# Substitutions in a nanobody against a cyanobacterial response regulator

An aspartate in a target loop was the most distinctive residue of this site: it lay close to two phenylalanines on a helix, and both CDR1 and CDR2 of the starting nanobody reached it. The target was a Cyanophyceae response regulator with a CheY-like receiver domain and a winged-helix DNA-binding domain, though the sequence may cover only one domain. All structures and outcomes came from comparing computer-predicted interfaces, and none was measured.

Target: MTVQLISAEQQVESLKSQNIKKVLLVEDNDANRMLLTDCLSFSGYKVKSLSDGSKFFSTVETFQPDLIVLDLKLPDIDGFFLLKEMQQRFDAAKIPVIIVSGLAFKSDCERAIGLGARRYFVKPVILTELTQAIEKELSCHQK

Starting nanobody: QVQLVESGGGLVQPGRSLRLSCAASGYTLSYSYLAWYRQAPGKQRELVASIDFDGYPSYADSVKGRFTISRDNGKNTVYLQMNSLKPEDTAVYYCNVNYRDYWGQGTQVTVSS

Modelled complex:
Amino acid sequence: MTVQLISAEQQVESLKSQNIKKVLLVEDNDANRMLLTDCLSFSGYKVKSLSDGSKFFSTVETFQPDLIVLDLKLPDIDGFFLLKEMQQRFDAAKIPVIIVSGLAFKSDCERAIGLGARRYFVKPVILTELTQAIEKELSCHQK
Amino acid sequence: QVQLVESGGGLVQPGRSLRLSCAASGYTLSYSYLAWYRQAPGKQRELVASIDFDGYPSYADSVKGRFTISRDNGKNTVYLQMNSLKPEDTAVYYCNVNYRDYWGQGTQVTVSS
Repeated sequence: MTVQLISAEQQVESLKSQNIKKVLLVEDNDANRMLLTDCLSFSGYKVKSLSDGSKFFSTVETFQPDLIVLDLKLPDIDGFFLLKEMQQRFDAAKIPVIIVSGLAFKSDCERAIGLGARRYFVKPVILTELTQAIEKELSCHQK
Repeated sequence: QVQLVESGGGLVQPGRSLRLSCAASGYTLSYSYLAWYRQAPGKQRELVASIDFDGYPSYADSVKGRFTISRDNGKNTVYLQMNSLKPEDTAVYYCNVNYRDYWGQGTQVTVSS
């Protein structure tokens, strides 16, 4: 009688695929968007990126990200509007939002935090600090 | 198709006030992040004040307490009230929508005795 066993590698890959975290990135600058996408993908995340706000909410619904990285400086809409509406539309999901934006004013940071952003990074961002913040927010989501 | 028209600049003495206006056409400002920039001769354009879609304002340190940004979505217009003007406020002032690289003619503000 031959007994077939699922390999340990197949079991590990199955568990890893169930735990792969999804990140939605919204960044209008092509070079920055590609750099951040590559960085986050290398860190083990499934990444979807947008260059503006026009498909933000539909993408949240279809992609169901575990975390959002949002640039406030978008060409079509105020990123603060997306942040406020995100908290209202998807409050039950409790999706953490991390802001990565050009240096504006201290009050922009305070405003973003007050609207529910978990962290605020001023460009140019230190990539290791960003990935560490993402990991921290995603570990809290699990627990 | 989007047109931004700045107005309200002029020549004034130090300590006086001016109110700048920026009217937009071809685009509704209601859900936009709005800002005023200024550019002095030989200098880079700098952010002076901004206001989010919900009316929350932010200011550069050099103008905080003296300038007030506001918006009137019904008139599709953003304003900059400039009080206690100083010679270093001399510049061409531009309004901006959503940090886009679209600029009107601007309006000249000159503060000189």

Numbering is sequential along each chain and follows no antibody scheme. Binder Y31, Y33, D52 and F53 gathered around target D78, F80 and F81, while binder D52 and D54 formed salt bridges with the target. Every substitution was made in the binder, on the best design so far, called the template.

## Y33L and S58T

The modelled interaction got much weaker with Y33L and S58T. Binder Y33 had rested against target D78 and F80 and hydrogen-bonded to D108, while binder S58 had touched target F105 and hydrogen-bonded to S107 and D108. The variant could not be placed reliably, so its contacts were unknown. Either the lost ring or threonine's extra methyl group could have been responsible.

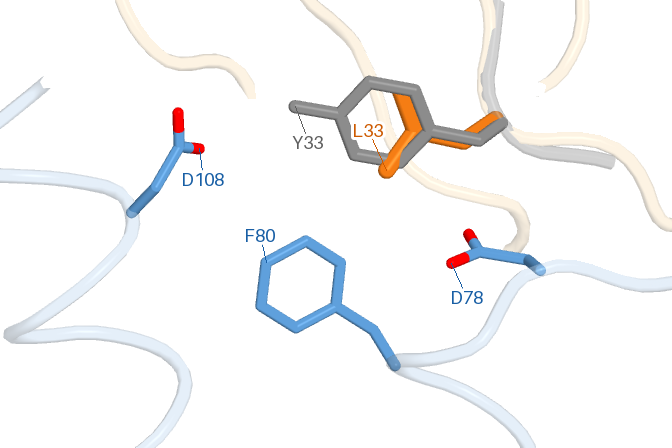
Y33L is shown near target D78, F80 and D108, with the old side chain gray, the new one orange and target residues blue. Dashes in these pictures mark polar contacts in a single prediction; only those that persist from model to model count as bonds in the text.

## F53W and P57Y

F53W with P57Y made a far poorer predicted binder. Binder F53, in CDR2, had nestled among target D78, F80, F81 and K84, with a backbone hydrogen bond to D78, whereas binder P57 only grazed target S107. No dependable pose emerged. Tryptophan may have been too large, or losing proline may have loosened the loop.

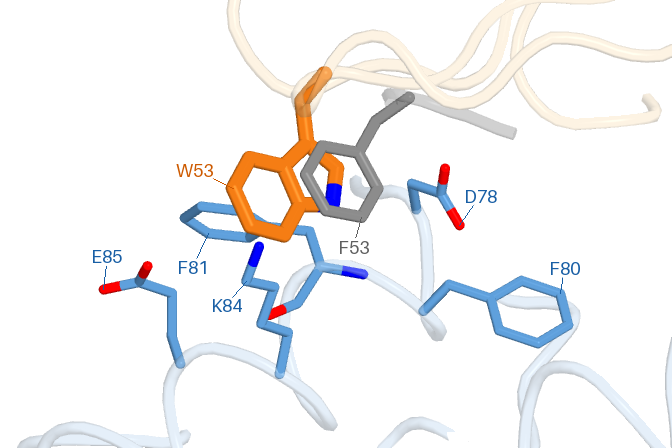
F53W is shown with target D78, F80, F81, K84 and E85.

## F53W and Y59W

Pairing F53W with Y59W was predicted to impair binding severely. Binder Y59 had only brushed target F105 and S107, and the new contacts were uncertain. F53W, shared with the previous design, became the natural suspect, although it was never tested alone.

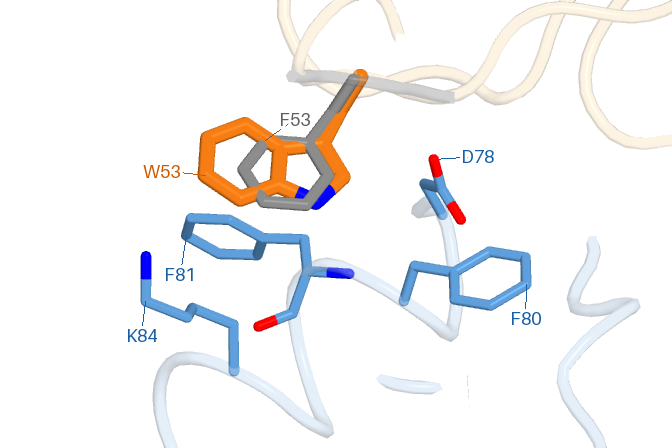
F53W appears beside target D78, F80, F81 and K84.

## S50K and S58T

S50K and S58T greatly weakened the modelled interaction. Binder S50, in CDR2, had been just within reach of target F105 and D108. A lysine might in principle pair with D108, but no trustworthy pose supported that. Its length may have been awkward, or threonine may have disturbed the hydrogen bonds of binder S58.

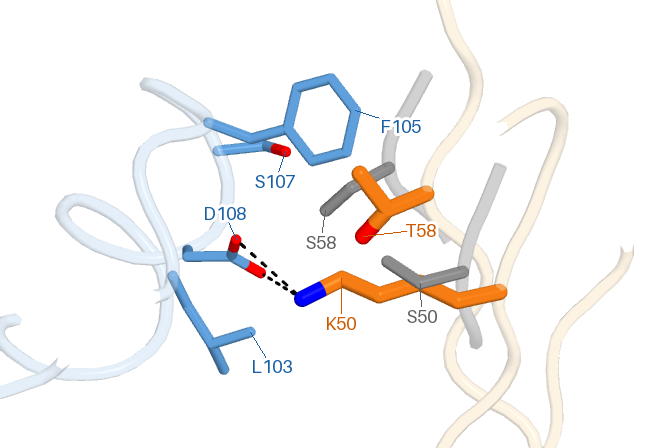
S58T and S50K are drawn with target L103, F105, S107 and D108.

## Y33H, D52R and Y59G

A much poorer predicted binder resulted from Y33H, D52R and Y59G. Binder D52 had leaned on target F80 and formed a salt bridge with R111, despite lying near the like charge of D78. Arginine could have traded that bridge for repulsion from R111. With the pose unresolved, the smaller ring at 33 and the flexible glycine at 59 were also possible causes.

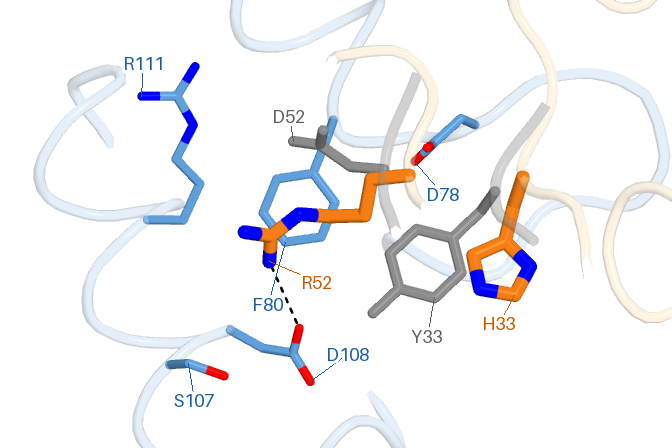
D52R and Y33H are shown with target D78, F80, D108 and R111.

## Y31F, S50T and F53D

Predicted binding suffered badly under Y31F, S50T and F53D. Binder Y31, in CDR1, had touched target F81 and shared a backbone-to-backbone hydrogen bond with D78. The variant's contacts could not be assigned. F53D was chemically the harshest substitution, since it would put an acid beside target D78 and two phenylalanines, but its effect was not isolated.

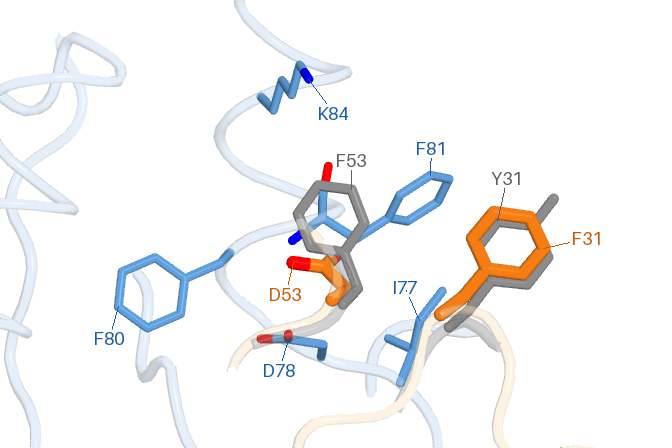
F53D and Y31F are overlaid on the template's pose near target D78, F80 and F81.

## N98Y and R100V

The CDR3 substitutions N98Y and R100V left the modelled interaction far weaker. Both original residues had contacted target P75, and neither replacement could be located with confidence. Tyrosine may have crowded that target loop, or valine may have changed the shape of CDR3.

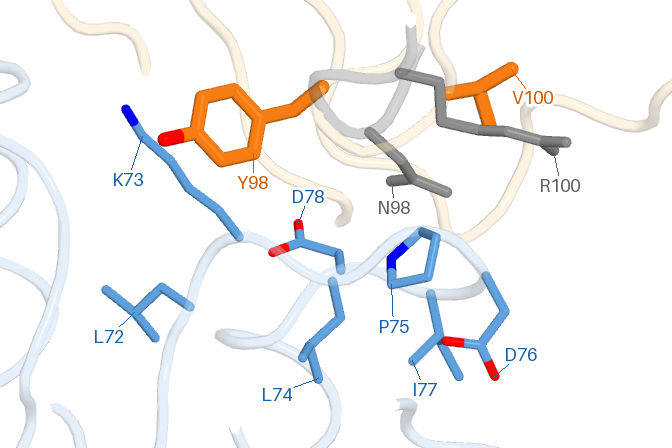
N98Y and R100V are laid onto the template's pose beside target L72 through D78.

## Y31H and D52R

Y31H with D52R was predicted to impair binding heavily. The substitutions removed the tyrosine next to target F81 and the acid paired with target R111, and no convincing arrangement was found. Another setback involving D52R suggested that the salt bridge outweighed any repulsion from target D78, though histidine could have contributed.

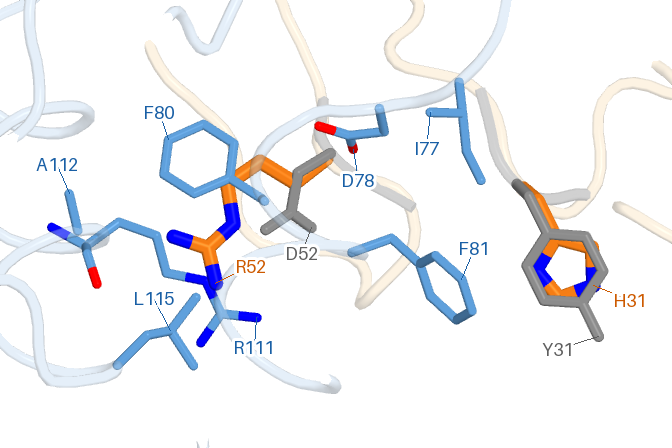
D52R and Y31H are superimposed on the template's pose near target D78, F80, F81 and R111.

## Y31Q, Y56S and Y99F

The design carrying Y31Q, Y56S and Y99F was a far poorer predicted binder. Binder Y56, in CDR2, had lain against target S107 and R111, and binder Y99, in CDR3, against target K73. The new geometry was uncertain. Replacing the rings at 31 and 56 with smaller polar groups plausibly cost packing, while the milder Y99F could not be judged separately.

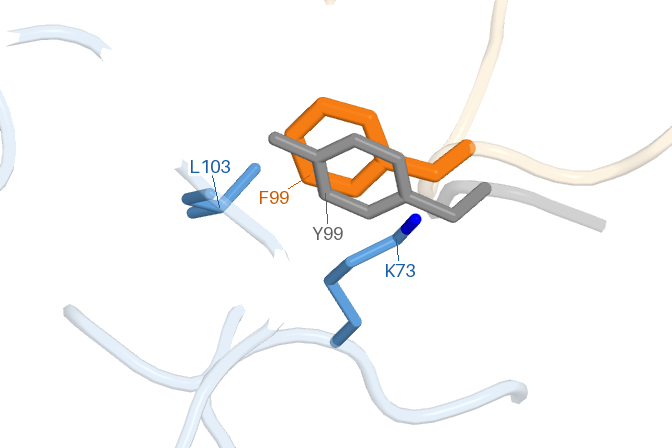
Y99F is shown with target K73 and L103.

## Y56H and P57Q

With Y56H and P57Q, the modelled interaction weakened sharply. Binder Y56 had covered target S107 and R111, with binder P57 at the margin, and the variant had no reliable placement. Histidine offers less surface than tyrosine and glutamine restrains the backbone less than proline, so either could have mattered.

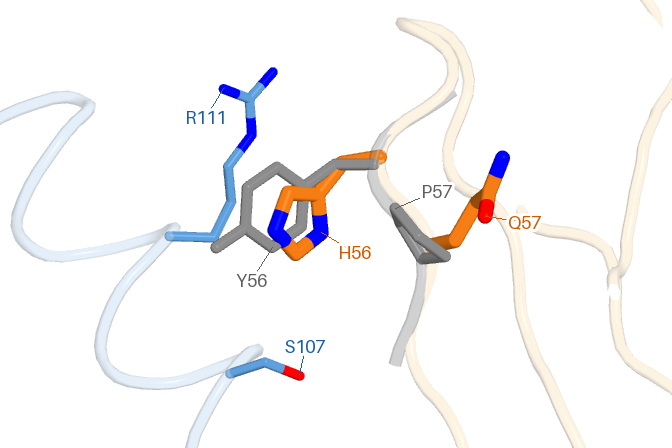
Y56H and P57Q appear next to target S107 and R111.

## F53W and N98W

Combining F53W and N98W was predicted to impair binding greatly. Bulky rings replaced the residues facing the target's F80/F81 patch and P75, and their contacts remained undetermined. Every design containing F53W had now fared badly, consistent with limited room at that position.

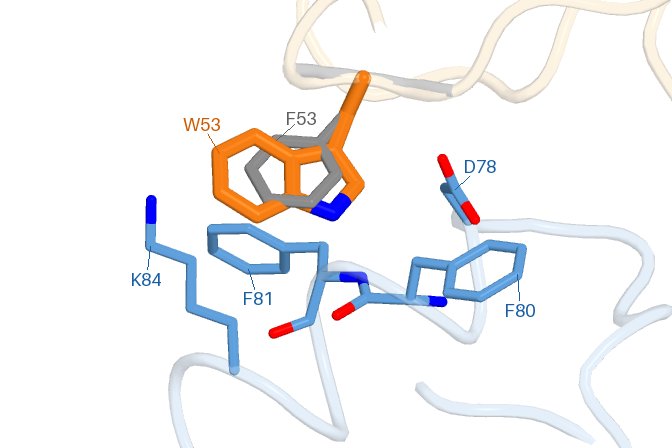
F53W is placed on the template's pose among target D78, F80, F81 and K84.

## S58R and Y59F

S58R and Y59F produced a much weaker modelled interaction. The small binder S58 had fitted against target F105 while hydrogen-bonding to S107 and D108. No firm pose was obtained, but crowding by arginine seemed a likelier cause than the loss of a hydroxyl from the peripheral binder Y59.

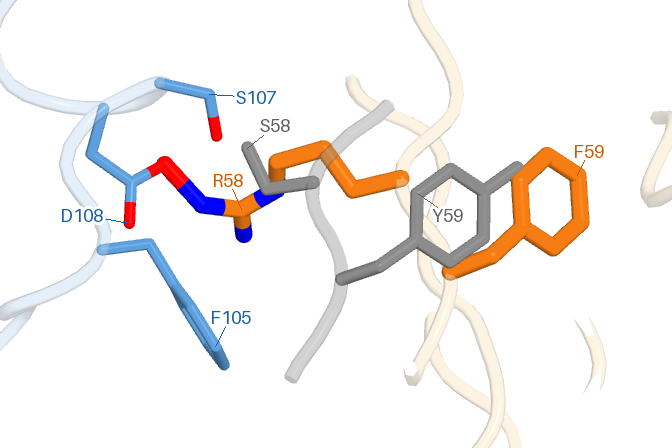
S58R and Y59F are drawn with target F105, S107 and D108.

## Y31R and Y56L

Y31R plus Y56L gave a far poorer predicted binder, so the starting sequence remained the template. The tyrosines that had met target F81, S107 and R111 were gone, and the new contacts could not be trusted. A charge may have suited F81 poorly, or leucine may have lacked a flat face for R111.

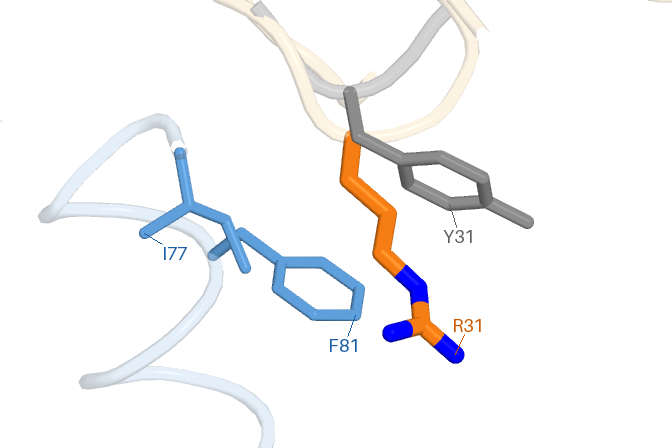
Y31R is shown beside target I77 and F81.

## Y33F and Y99W

The modelled interaction got stronger with Y33F and Y99W, and this design became the template. Binder F33 kept the contacts with target D78 and F80, lost the hydrogen bond to D108 and gained L103. Binder W99 retained target K73 and also reached L103, while binder R100 lost its contact with target P75. Added hydrophobic contact around L103 probably outweighed the losses, though neither substitution could be credited alone.

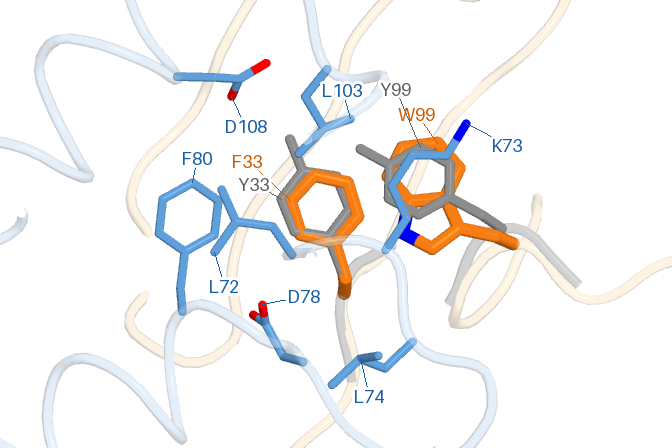
Y33F and Y99W are shown with target K73, D78, F80, L103 and D108.

## S32L, F53L and S58G

Against the new template, S32L, F53L and S58G were predicted to impair binding severely. Binder S32, in CDR1, had only skimmed target D78, and the variant's position was unclear. Possible causes included extra bulk at 32, loss of the ring against target F80 and F81, and loss of the serine hydroxyl near target S107 and D108.

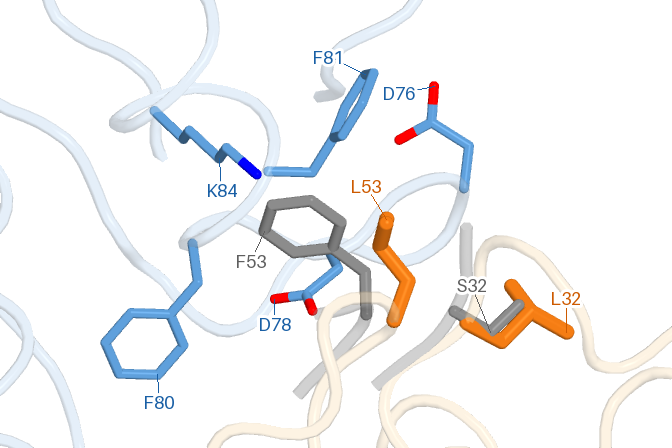
F53L and S32L appear with target D76, D78, F80, F81 and K84.

## Y31L and W99F

Y31L with W99F made a better predicted binder, and both were carried forward. Binder L31 preserved the contact with target F81 and the backbone hydrogen bond to D78, and added I77. Binder F99 touched target K73 and L103 just as tryptophan had. Leucine may have fitted the nonpolar I77/F81 surface better, while the smaller ring at 99 appeared sufficient, but their contributions were not separated.

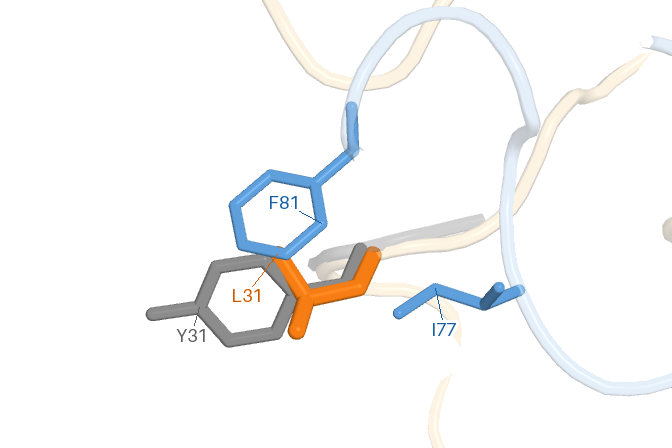
Y31L is shown beside target I77 and F81.

## S30K, S50H and D54E

Together, S30K, S50H and D54E were predicted to improve binding, and all entered the template. Binder S50 had only grazed target D108, whereas histidine hydrogen-bonded to it and lay against F105. Binder E54, in CDR2, kept aspartate's salt bridges with target K84 and R111, and its longer chain also rested on K84. Either gain could have helped. Position 30, in CDR1, made no lasting target contact before or after, so contacts could not explain any effect of S30K.

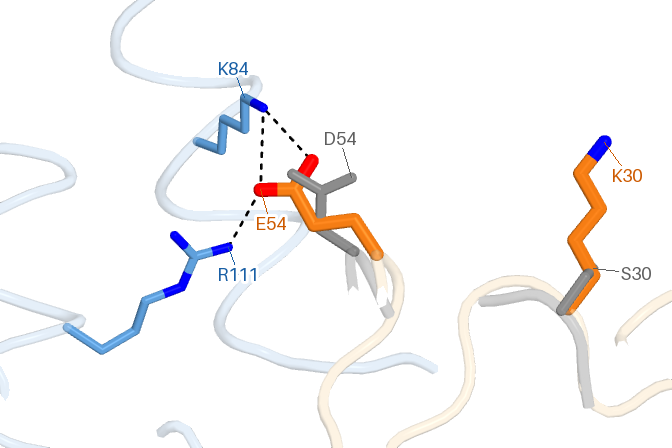
D54E and S30K are drawn with target K84 and R111.

## The resulting nanobody

The best design overall carried S30K, Y31L, Y33F, S50H, D54E and Y99F. It was a far better predicted binder than the start, with a confidently modelled interface.

Final sequence: QVQLVESGGGLVQPGRSLRLSCAASGYTLKLSFLAWYRQAPGKQRELVAHIDFEGYPSYADSVKGRFTISRDNGKNTVYLQMNSLKPEDTAVYYCNVNFRDYWGQGTQVTVSS

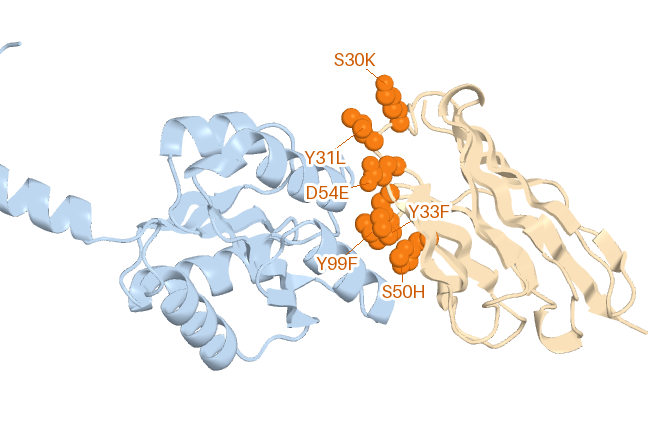
The final complex is shown with the target pale blue, the binder pale orange and side chains that differ from the start as orange spheres.

## What this target wanted from a binder

The predictions favored nonpolar side chains around the target's hydrophobic residues: leucine at binder position 31 against target I77 and F81, phenylalanine at 33 against F80 and L103, phenylalanine at 53 against F80 and F81, and phenylalanine or tryptophan at 99 against K73 and L103. Backbone hydrogen bonds from binder positions 31 and 53 held target D78.

Around that core, they favored acids at binder positions 52 and 54 facing the target's K84/R111 patch, and histidine at 50 for target F105 and D108. The best design also kept binder Y56 against target R111, binder L47 and the small S58 against target F105, and binder N98 against target P75 and I77.

The predictions disfavored designs that replaced binder F53, Y56 or S58, reversed the charge at 52, or put a large aromatic at 98. Those substitutions always came with others, so each is a warning and none is a proven rule.